Side-chain swaps in a nanobody against a C40 family peptidase

An asparagine at the end of a helix marked the site on the target, a C40 family peptidase from Bacillota, where two loops of the starting nanobody met. No experiments were involved, and all structures and binding effects were computational predictions.

Target sequence: MGVPYVWGGTAPDGWDCSGYTQYVMKENGITIPRTAVEQYNTGTAVNKTDLKAGDLVFFTTYKPGASHVGFYMGDGKFIHASSAAKEVTINSLSEDYYTQHYIGARRYIQ

Starting nanobody: QVQLQESGGGLVQAGGSLRLSCAASGSLYIFFRSGWYRQAPGKQREFVAISRILGDEIAGSVKGRFTISRDNAKNTVYLQMNSLEPEDTAVYYCNVAVFGFQYWGQGTQVTVSA

Predicted complex (target, then binder):
């Protein structure tokens, strides 16, 4: 079962992956760019071995470069929004797909 | 899943103090946003205090008397309530937002007698 869509109640039209991360950061007083590419280019780079909960994790999916983003949750897991499914869900960085498509991480919360 | 357990409520005389605790279960040790709300009989639930990564916010009606804090080692958020008044009588609810998900405790009763 995917994670229920209940947070905030007034999410922007068509939640995509980077819209979700921007919304959560805004709820915590942190401004980050709207697009996954800019989120990848702006934050402080973090090695995969140094990940902390709240770090943004980035993947190459439907096009080259940072085309997908989520939040690292700890314990090898991340949370992210699928715009196609309009659903926030949890996956593991150890899943073959996400291991193969991982491109890096960025930290906005010191 | 995050499960919340409030404690620390009870009966106290006006002018007294109470410290509410909200312990979160699970493996998450970082709260992105945590807070306290209260609901008096016949009234809507109202904001009391919020702790965020970049700052805290306290409702004007309790500013200077209540403070919010956290203990990340215990995965717990606290509401210190000083100089309690009968008007503070309510059920106090812990609220935590983690990655956009909100979780609520069952509430703890605070009763302030004259």
């Amino acid at each position: 079962m995917g994670v229920p869509y209940v947070w905030g109640g007034t999410a922007p039209d068509g939640w995509d992956c980077s819209g979700y991360t921007q919304y959560v950061m805004k709820e915590n007083g942190i401004t980050i760019p709207r697009t996954a590419v800019e989120q990848y280019n702006t934050g402080t780079a973090v090695n995969k071995t140094d990940l902390k909960a709240g770090d943004l994790v980035f993947f190459t999916t439907y096009k080259p470069g940072a085309s997908h983003v989520g939040f690292y949750m700890g314990d090898g897991k991340f949370i992210h929004a699928s715009s196609a499914a309009k659903e926030v869900t949890i996956n593991s960085l150890s899943e073959d797909y996400y291991t193969q498509h991982y491109i890096g991480a960025r930290r906005y919360i010191q | 899943q995050v499960q919340l357990q409030e404690s620390g409520g009870g009966l106290v005389q006006a002018g007294g103090s109470l410290r509410l605790s909200c312990a979160a279960s699970g493996s998450l040790y970082i709260f992105f946003r945590s807070g306290w709300y209260r609901q008096a009989p016949g009234k809507q639930r109202e904001f009391v205090a919020i702790s965020r990564i970049l700052g805290d916010e306290i409702a004007g009606s309790v500013k200077g008397r209540f403070t919010i804090s956290r203990d990340n080692a215990k995965n717990t958020v606290y509401l210190q309530m000083n100089s309690l008044e009968p008007e503070d009588t309510a059920v106090y609810y812990c609220n935590v937002a983690v990655f956009g998900f909100q979780y609520w405790g069952q509430g703890t009763q605070v009763t302030v007698s004259a």

Residues were numbered sequentially along each chain, without an antibody scheme. The asparagine, target N28, touched binder F32 in CDR1 and I53 in CDR2, while CDR3 reached a largely hydrophobic surface nearby. Until a variant improved on it, the starting design was the running best.

1. The swap was F to Y at position 99 in CDR3. F99 packed against target G54, F71, M73 and I79, and its backbone hydrogen-bonded to target Y20. The variant's predicted association was favored over the starting design, and it became the running best. Y99 kept all but the G54 contact. Binder I30 gained target A53 and binder F31 gained V24 and M25, while binder F32 lost N28 and I109 and binder F101 lost I79. The new hydroxyl had no evident partner, so this repacking may explain the gain.

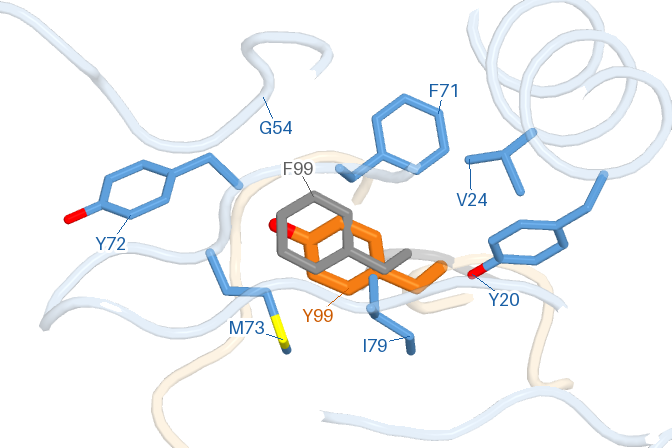
F to Y at position 99 near target Y20, F71, M73 and I79, with the old side chain gray, the new one orange and target residues blue. The close-ups each come from a single predicted structure, whose polar contacts are dashed; only those that persist from model to model count as bonds in the text.

2. Y to V at position 99 removed the ring lying on target F71, M73 and I79. Predicted affinity stood far below that of the running best. No reliable pose emerged, perhaps because valine was too short to span these strand residues.

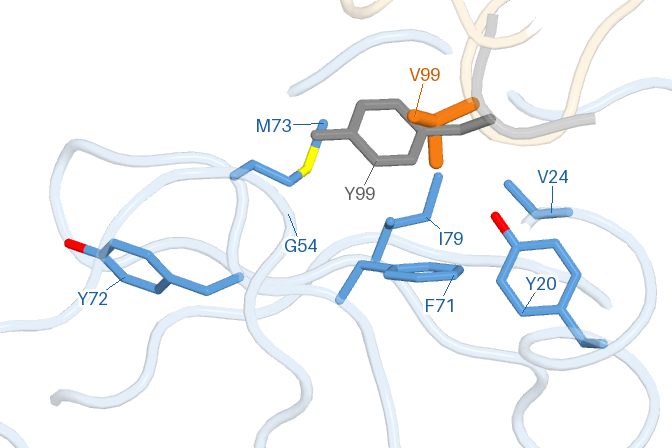
Y to V at position 99, laid onto the earlier pose, near target F71, M73 and I79.

3. R to T at position 33 in CDR1 replaced an arginine that packed on target E27 and formed a salt bridge with it. The prediction flagged an affinity loss. T33 touched target N28 instead. Binder Y29 gained target M73, but binder L54 lost its backbone hydrogen bond with N28. A short, neutral side chain presumably could not replace the charge pair.

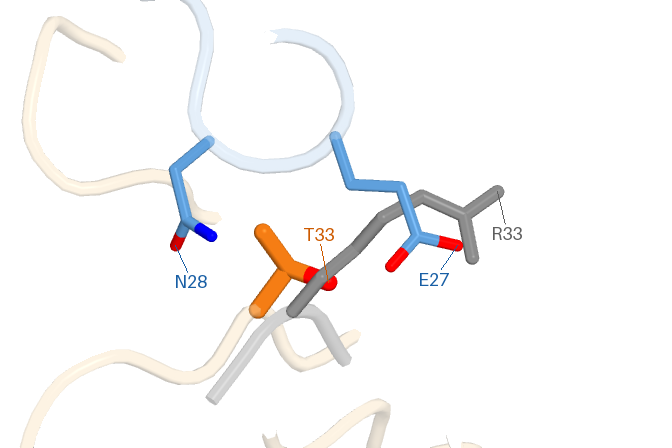
R to T at position 33 beside target E27 and N28.

4. R to Y at position 33 put an aromatic ring in place of the same partner of target E27. The variant's modelled affinity came out behind the running best. Y33 only grazed E27 and N28, the L54 backbone bond again disappeared, and binder F101 lost target Y5. Bulk without positive charge appeared insufficient here.

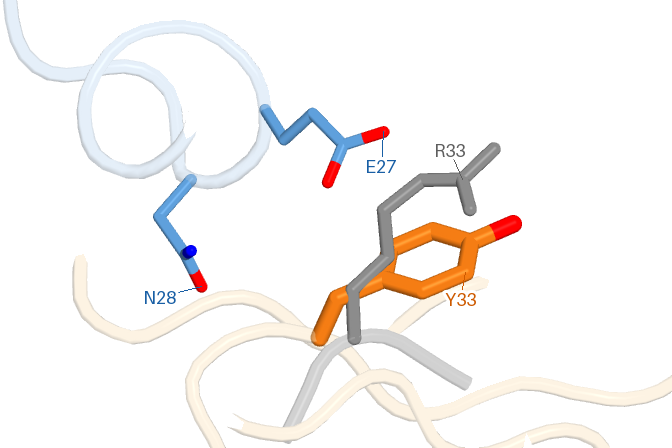
R to Y at position 33 beside target E27 and N28.

5. G to F at position 100 enlarged a CDR3 residue that only brushed target W7, T10, Y23 and V24. The computed bond with the target was far weaker than in the running best. The complex had no dependable pose. The ring may have lacked room, or the loop may have needed glycine's backbone freedom.

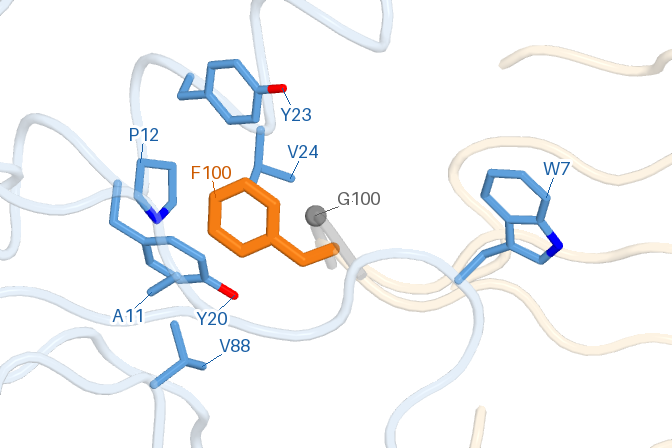
G to F at position 100 near target W7, Y20, Y23 and V24.

6. R to K at position 52 in CDR2 changed a residue that packed on target N28 and hydrogen-bonded to the backbone of E27. Predicted binding was preserved, and the running best stayed unchanged. K52 kept the packing but not the hydrogen bond, which therefore seemed to contribute little.

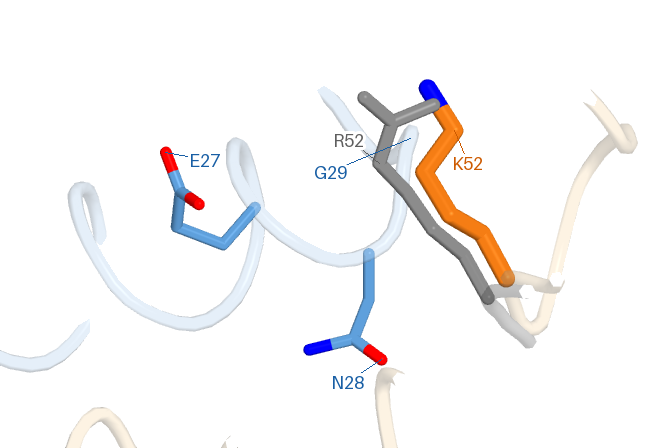
R to K at position 52 beside target E27, N28 and G29.

7. Y to M at position 99 exchanged the ring on target F71, M73 and I79 for a flexible chain. The modelled association was strongly disfavored relative to the running best. No trustworthy pose was found. As with valine, hydrophobicity alone fell short, suggesting a need for a flat aromatic face.

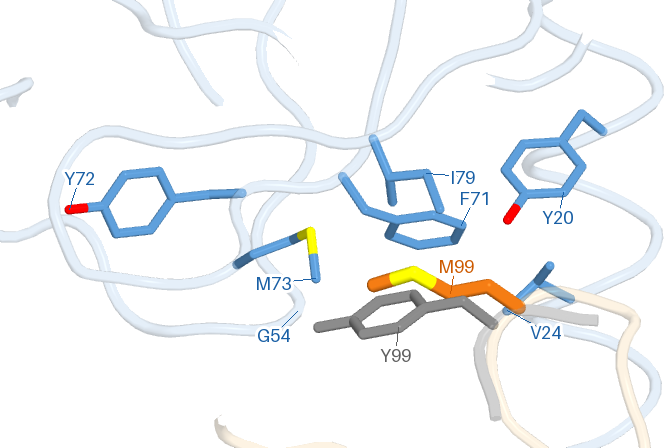
Y to M at position 99 near target F71, M73 and I79.

8. I to S at position 53 in CDR2 replaced a side chain packed against target N28 and I109. Expected affinity stood below that of the running best. S53 made only glancing contact with N28, and the L54 backbone bond was lost, although binder Y29 gained target M73. Serine was probably too small and polar to cover I109.

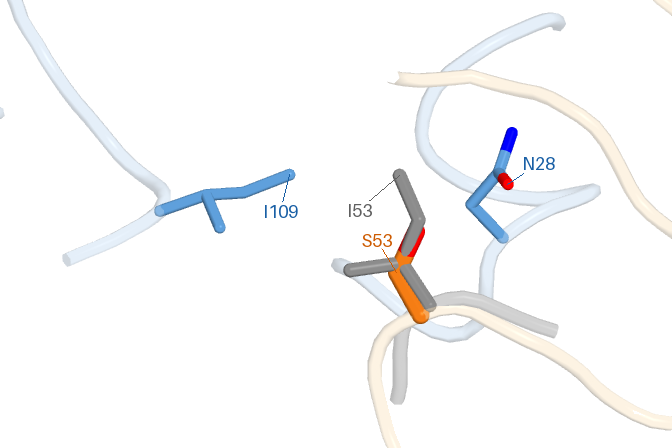
I to S at position 53 beside target N28 and I109.

9. F to M at position 31 in CDR1 altered a residue nestled among target V24, M25, N28, G54, F71 and I109. The prediction indicated little change in affinity, and the swap was not kept. M31 retained every contact except G54, so a long, pliable hydrophobic chain could apparently fill this pocket.

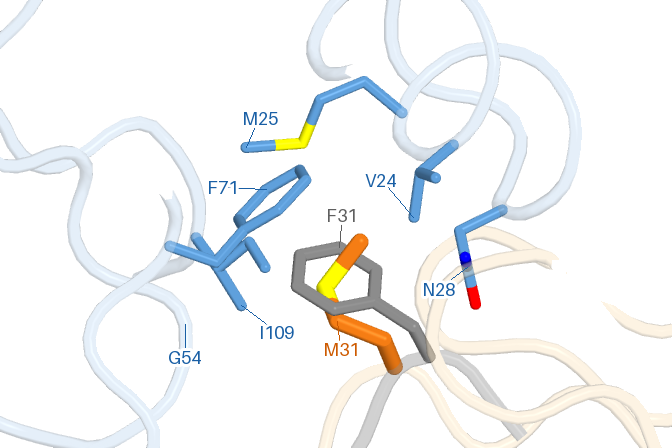
F to M at position 31 among target V24, M25, N28, G54, F71 and I109.

10. I to L at binder position 30 in CDR1 reshaped a side chain resting on target A53. Predicted affinity came out about even with the running best, which was retained. L30 had no persistent target contact, the pose shifted, and binder F101 lost target Y5. This residue's contact with A53 appeared dispensable.

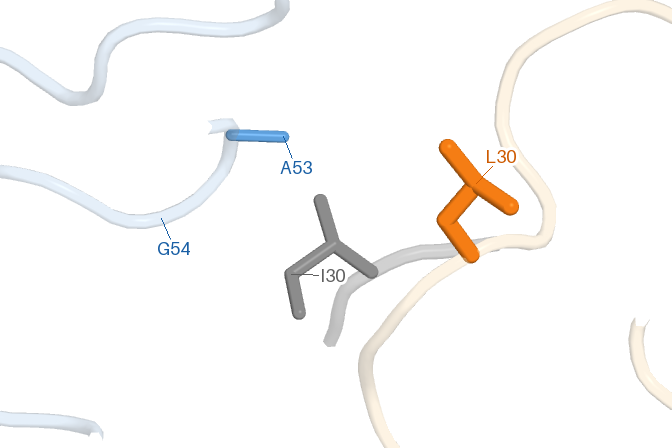
I to L at binder position 30 near target A53 and G54.

11. Two CDR2 swaps came together, I to V at position 53 and L to V at position 54. I53 packed on target N28 and I109, while L54 packed on target G29 and I30 and shared a backbone hydrogen bond with N28. The computed bond with the target was stronger, making this variant the running best. All those contacts survived, and V53 also reached target I30. Compact hydrophobic residues may have fitted this loop more closely, but neither swap could be credited alone.

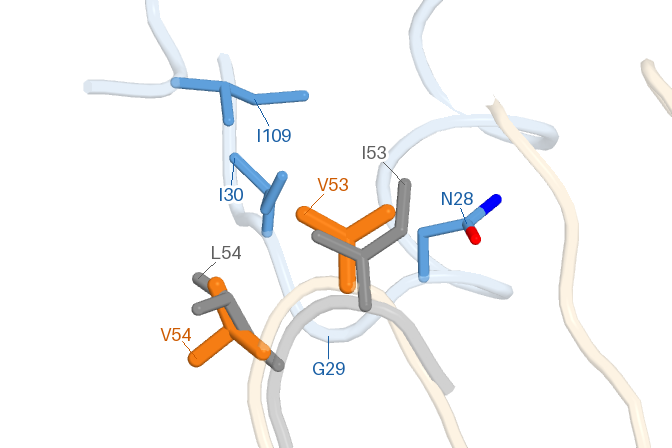
I to V at position 53 and L to V at position 54 beside target N28, G29, I30 and I109.

12. Y to N at position 99 was combined with G to K at position 100. Y99 covered target F71, M73 and I79, and G100 lay lightly against Y23, V24 and E27. Predicted binding was greatly diminished. No convincing pose remained. Losing the ring or the glycine could each have sufficed, given the earlier single swaps.

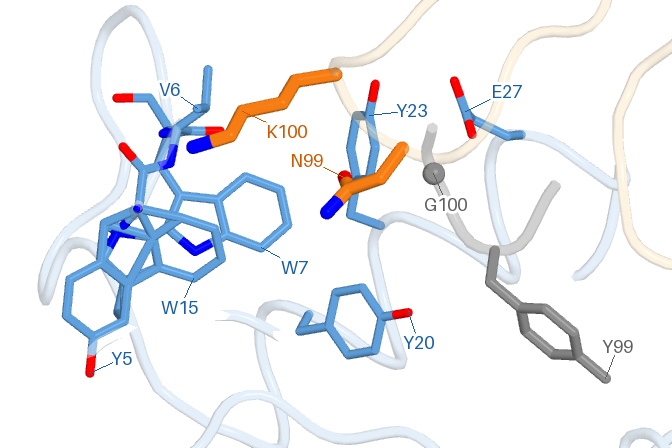
Y to N at position 99 and G to K at position 100, laid onto the earlier pose, near target W7, Y20, Y23 and E27.

13. R to K at position 52 was repeated, now beside the two valines, with R52 still touching target N28 and bonding to the E27 backbone. The modelled association was on par with the running best, and arginine stayed. Lysine again kept only the N28 packing, which suggested that either long basic side chain would serve.

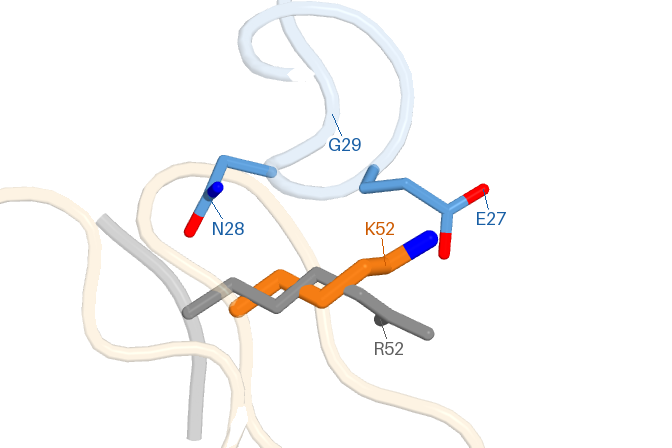
R to K at position 52 near target E27, N28 and G29.

14. F to G at position 31 removed the side chain from the pocket lined by target V24, M25, N28, G54, F71 and I109. Predicted affinity stood below that of the running best. G31 made no lasting contact. Binder F32 gained target N28 and Y99 hydrogen-bonded to the backbone of target Y72, which may have partly offset the lost packing.

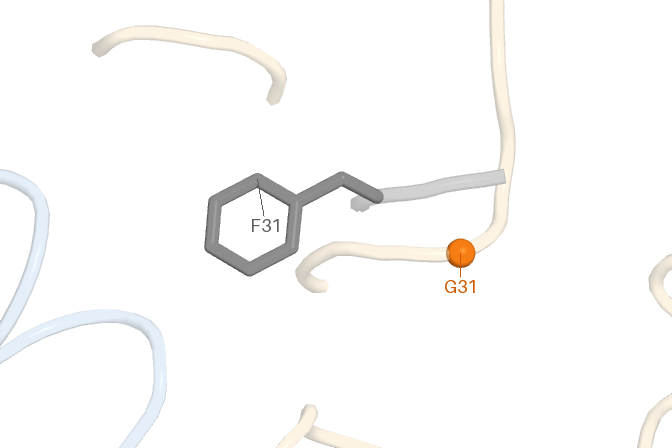
F to G at position 31, with the old binder laid onto the new pose and no target residue close enough to draw.

15. Y to D at position 99 put a carboxylate in place of the ring on target F71, M73 and I79. The prediction flagged a large affinity loss. No credible pose was obtained. Like the other non-aromatic replacements, aspartate lacked a broad packing face, and its charge was probably ill suited to this nonpolar patch.

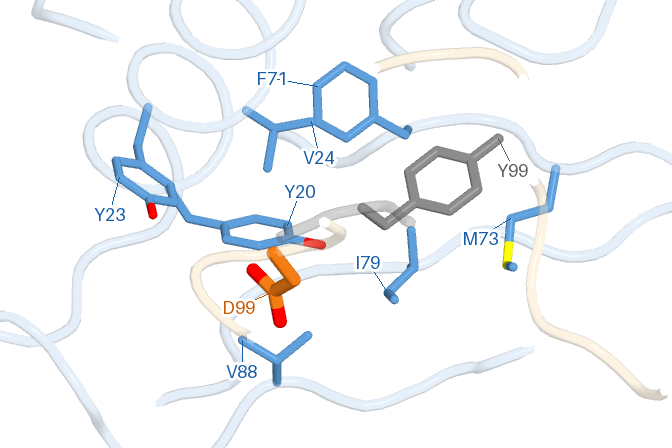
Y to D at position 99, laid onto the earlier pose, near target Y20, F71, M73 and I79.

16. F to E at position 101 in CDR3 replaced a ring packed against target V88. The variant's computed affinity came out behind the running best. E101 only skimmed target Y5 and W7. A charged side chain was likely a poor match for these aromatic and aliphatic neighbors.

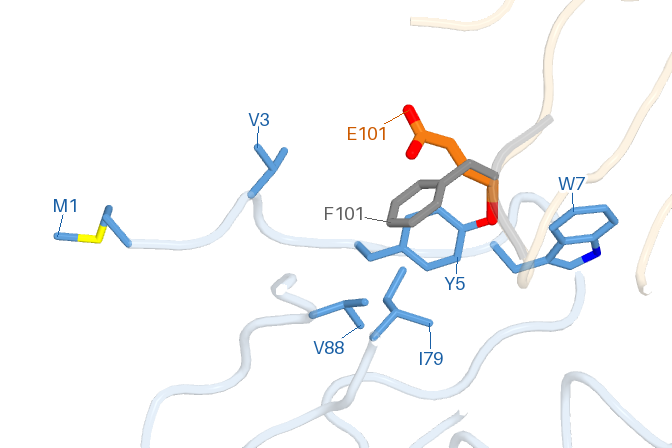
F to E at position 101 near target Y5, W7 and V88.

17. I to G at binder position 30 removed the side chain that touched target A53. The predicted bond with the target was much stronger, and this variant became the running best. G30 had no steady contact itself, but binder Y29 now packed on A53 and hydrogen-bonded to target D75, and V53 added a backbone hydrogen bond with N28. Glycine may have given CDR1 room or flexibility to settle, which leucine had not.

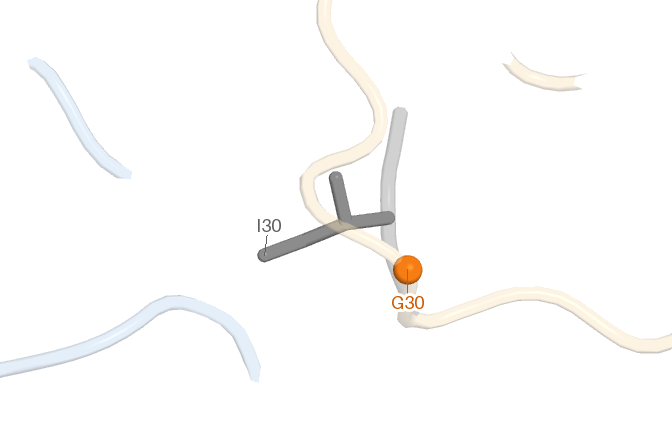
I to G at binder position 30, with the old binder laid onto the new pose and no target residue close enough to draw.

18. F to L at position 31 changed the ring packed on target V24, M25, N28, G54, F71 and I109. Predicted binding was sharply diminished. L31 lost M25 and G54, and the new Y29 and V53 hydrogen bonds vanished, though the backbone of binder F32 bonded to N28. Leucine may have fitted the pocket less well than phenylalanine or methionine. Packing alone did not explain a steeper loss than with glycine, but that swap had been made in a different running best.

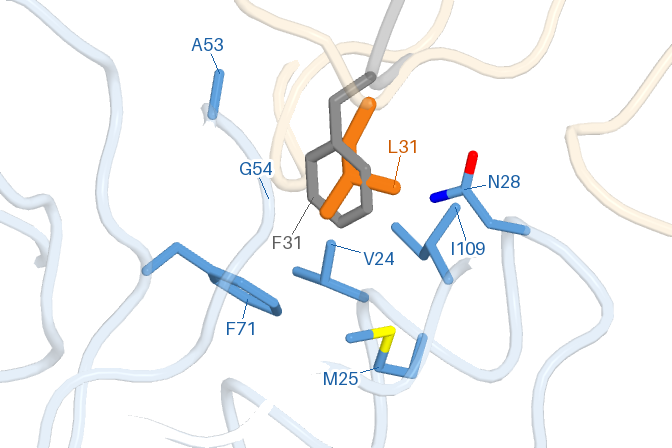
F to L at position 31 among target V24, M25, N28, G54, F71 and I109.

Variant 17 was the best overall, carrying G30, V53, V54 and Y99. It had a confidently modelled interface and was predicted to bind far better than the starting design.

Final nanobody: QVQLQESGGGLVQAGGSLRLSCAASGSLYGFFRSGWYRQAPGKQREFVAISRVVGDEIAGSVKGRFTISRDNAKNTVYLQMNSLEPEDTAVYYCNVAVYGFQYWGQGTQVTVSA

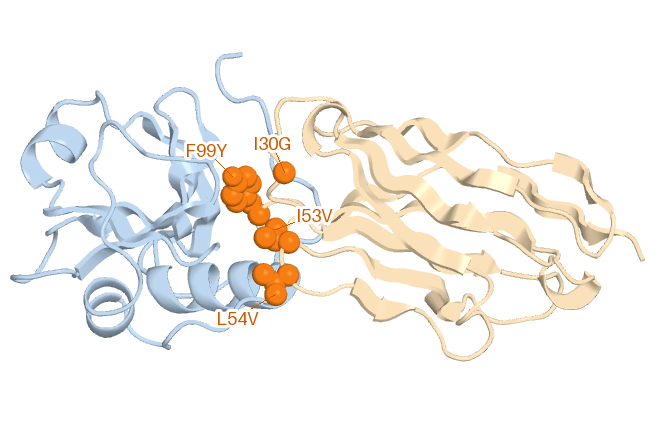
The final complex, with the target pale blue, the binder pale orange and side chains that differ from the start as orange spheres.

For this target, the predictions favored hydrophobic anchors at three binder positions. Position 99 needed an aromatic ring on target F71, M73 and I79, with tyrosine ahead of phenylalanine. Position 31 suited phenylalanine in the pocket around target V24, M25 and I109, and methionine matched it in the one design tested. Position 101 preferred phenylalanine to glutamate beside target W7 and V88.

Around target N28, the predictions favored the valine pair at binder positions 53 and 54, both hydrogen-bonded to it through the backbone. Arginine was preferred at 33, next to target E27, and arginine or lysine served at 52. Glycine was favored at 100 and also at 30, where it accompanied contacts from binder Y29 to target A53 and D75. The choices predicted to be worth avoiding were non-aromatic residues at 99, bulk at 100, leucine or glycine at 31, threonine or tyrosine at 33, serine at 53 and negative charge at 101.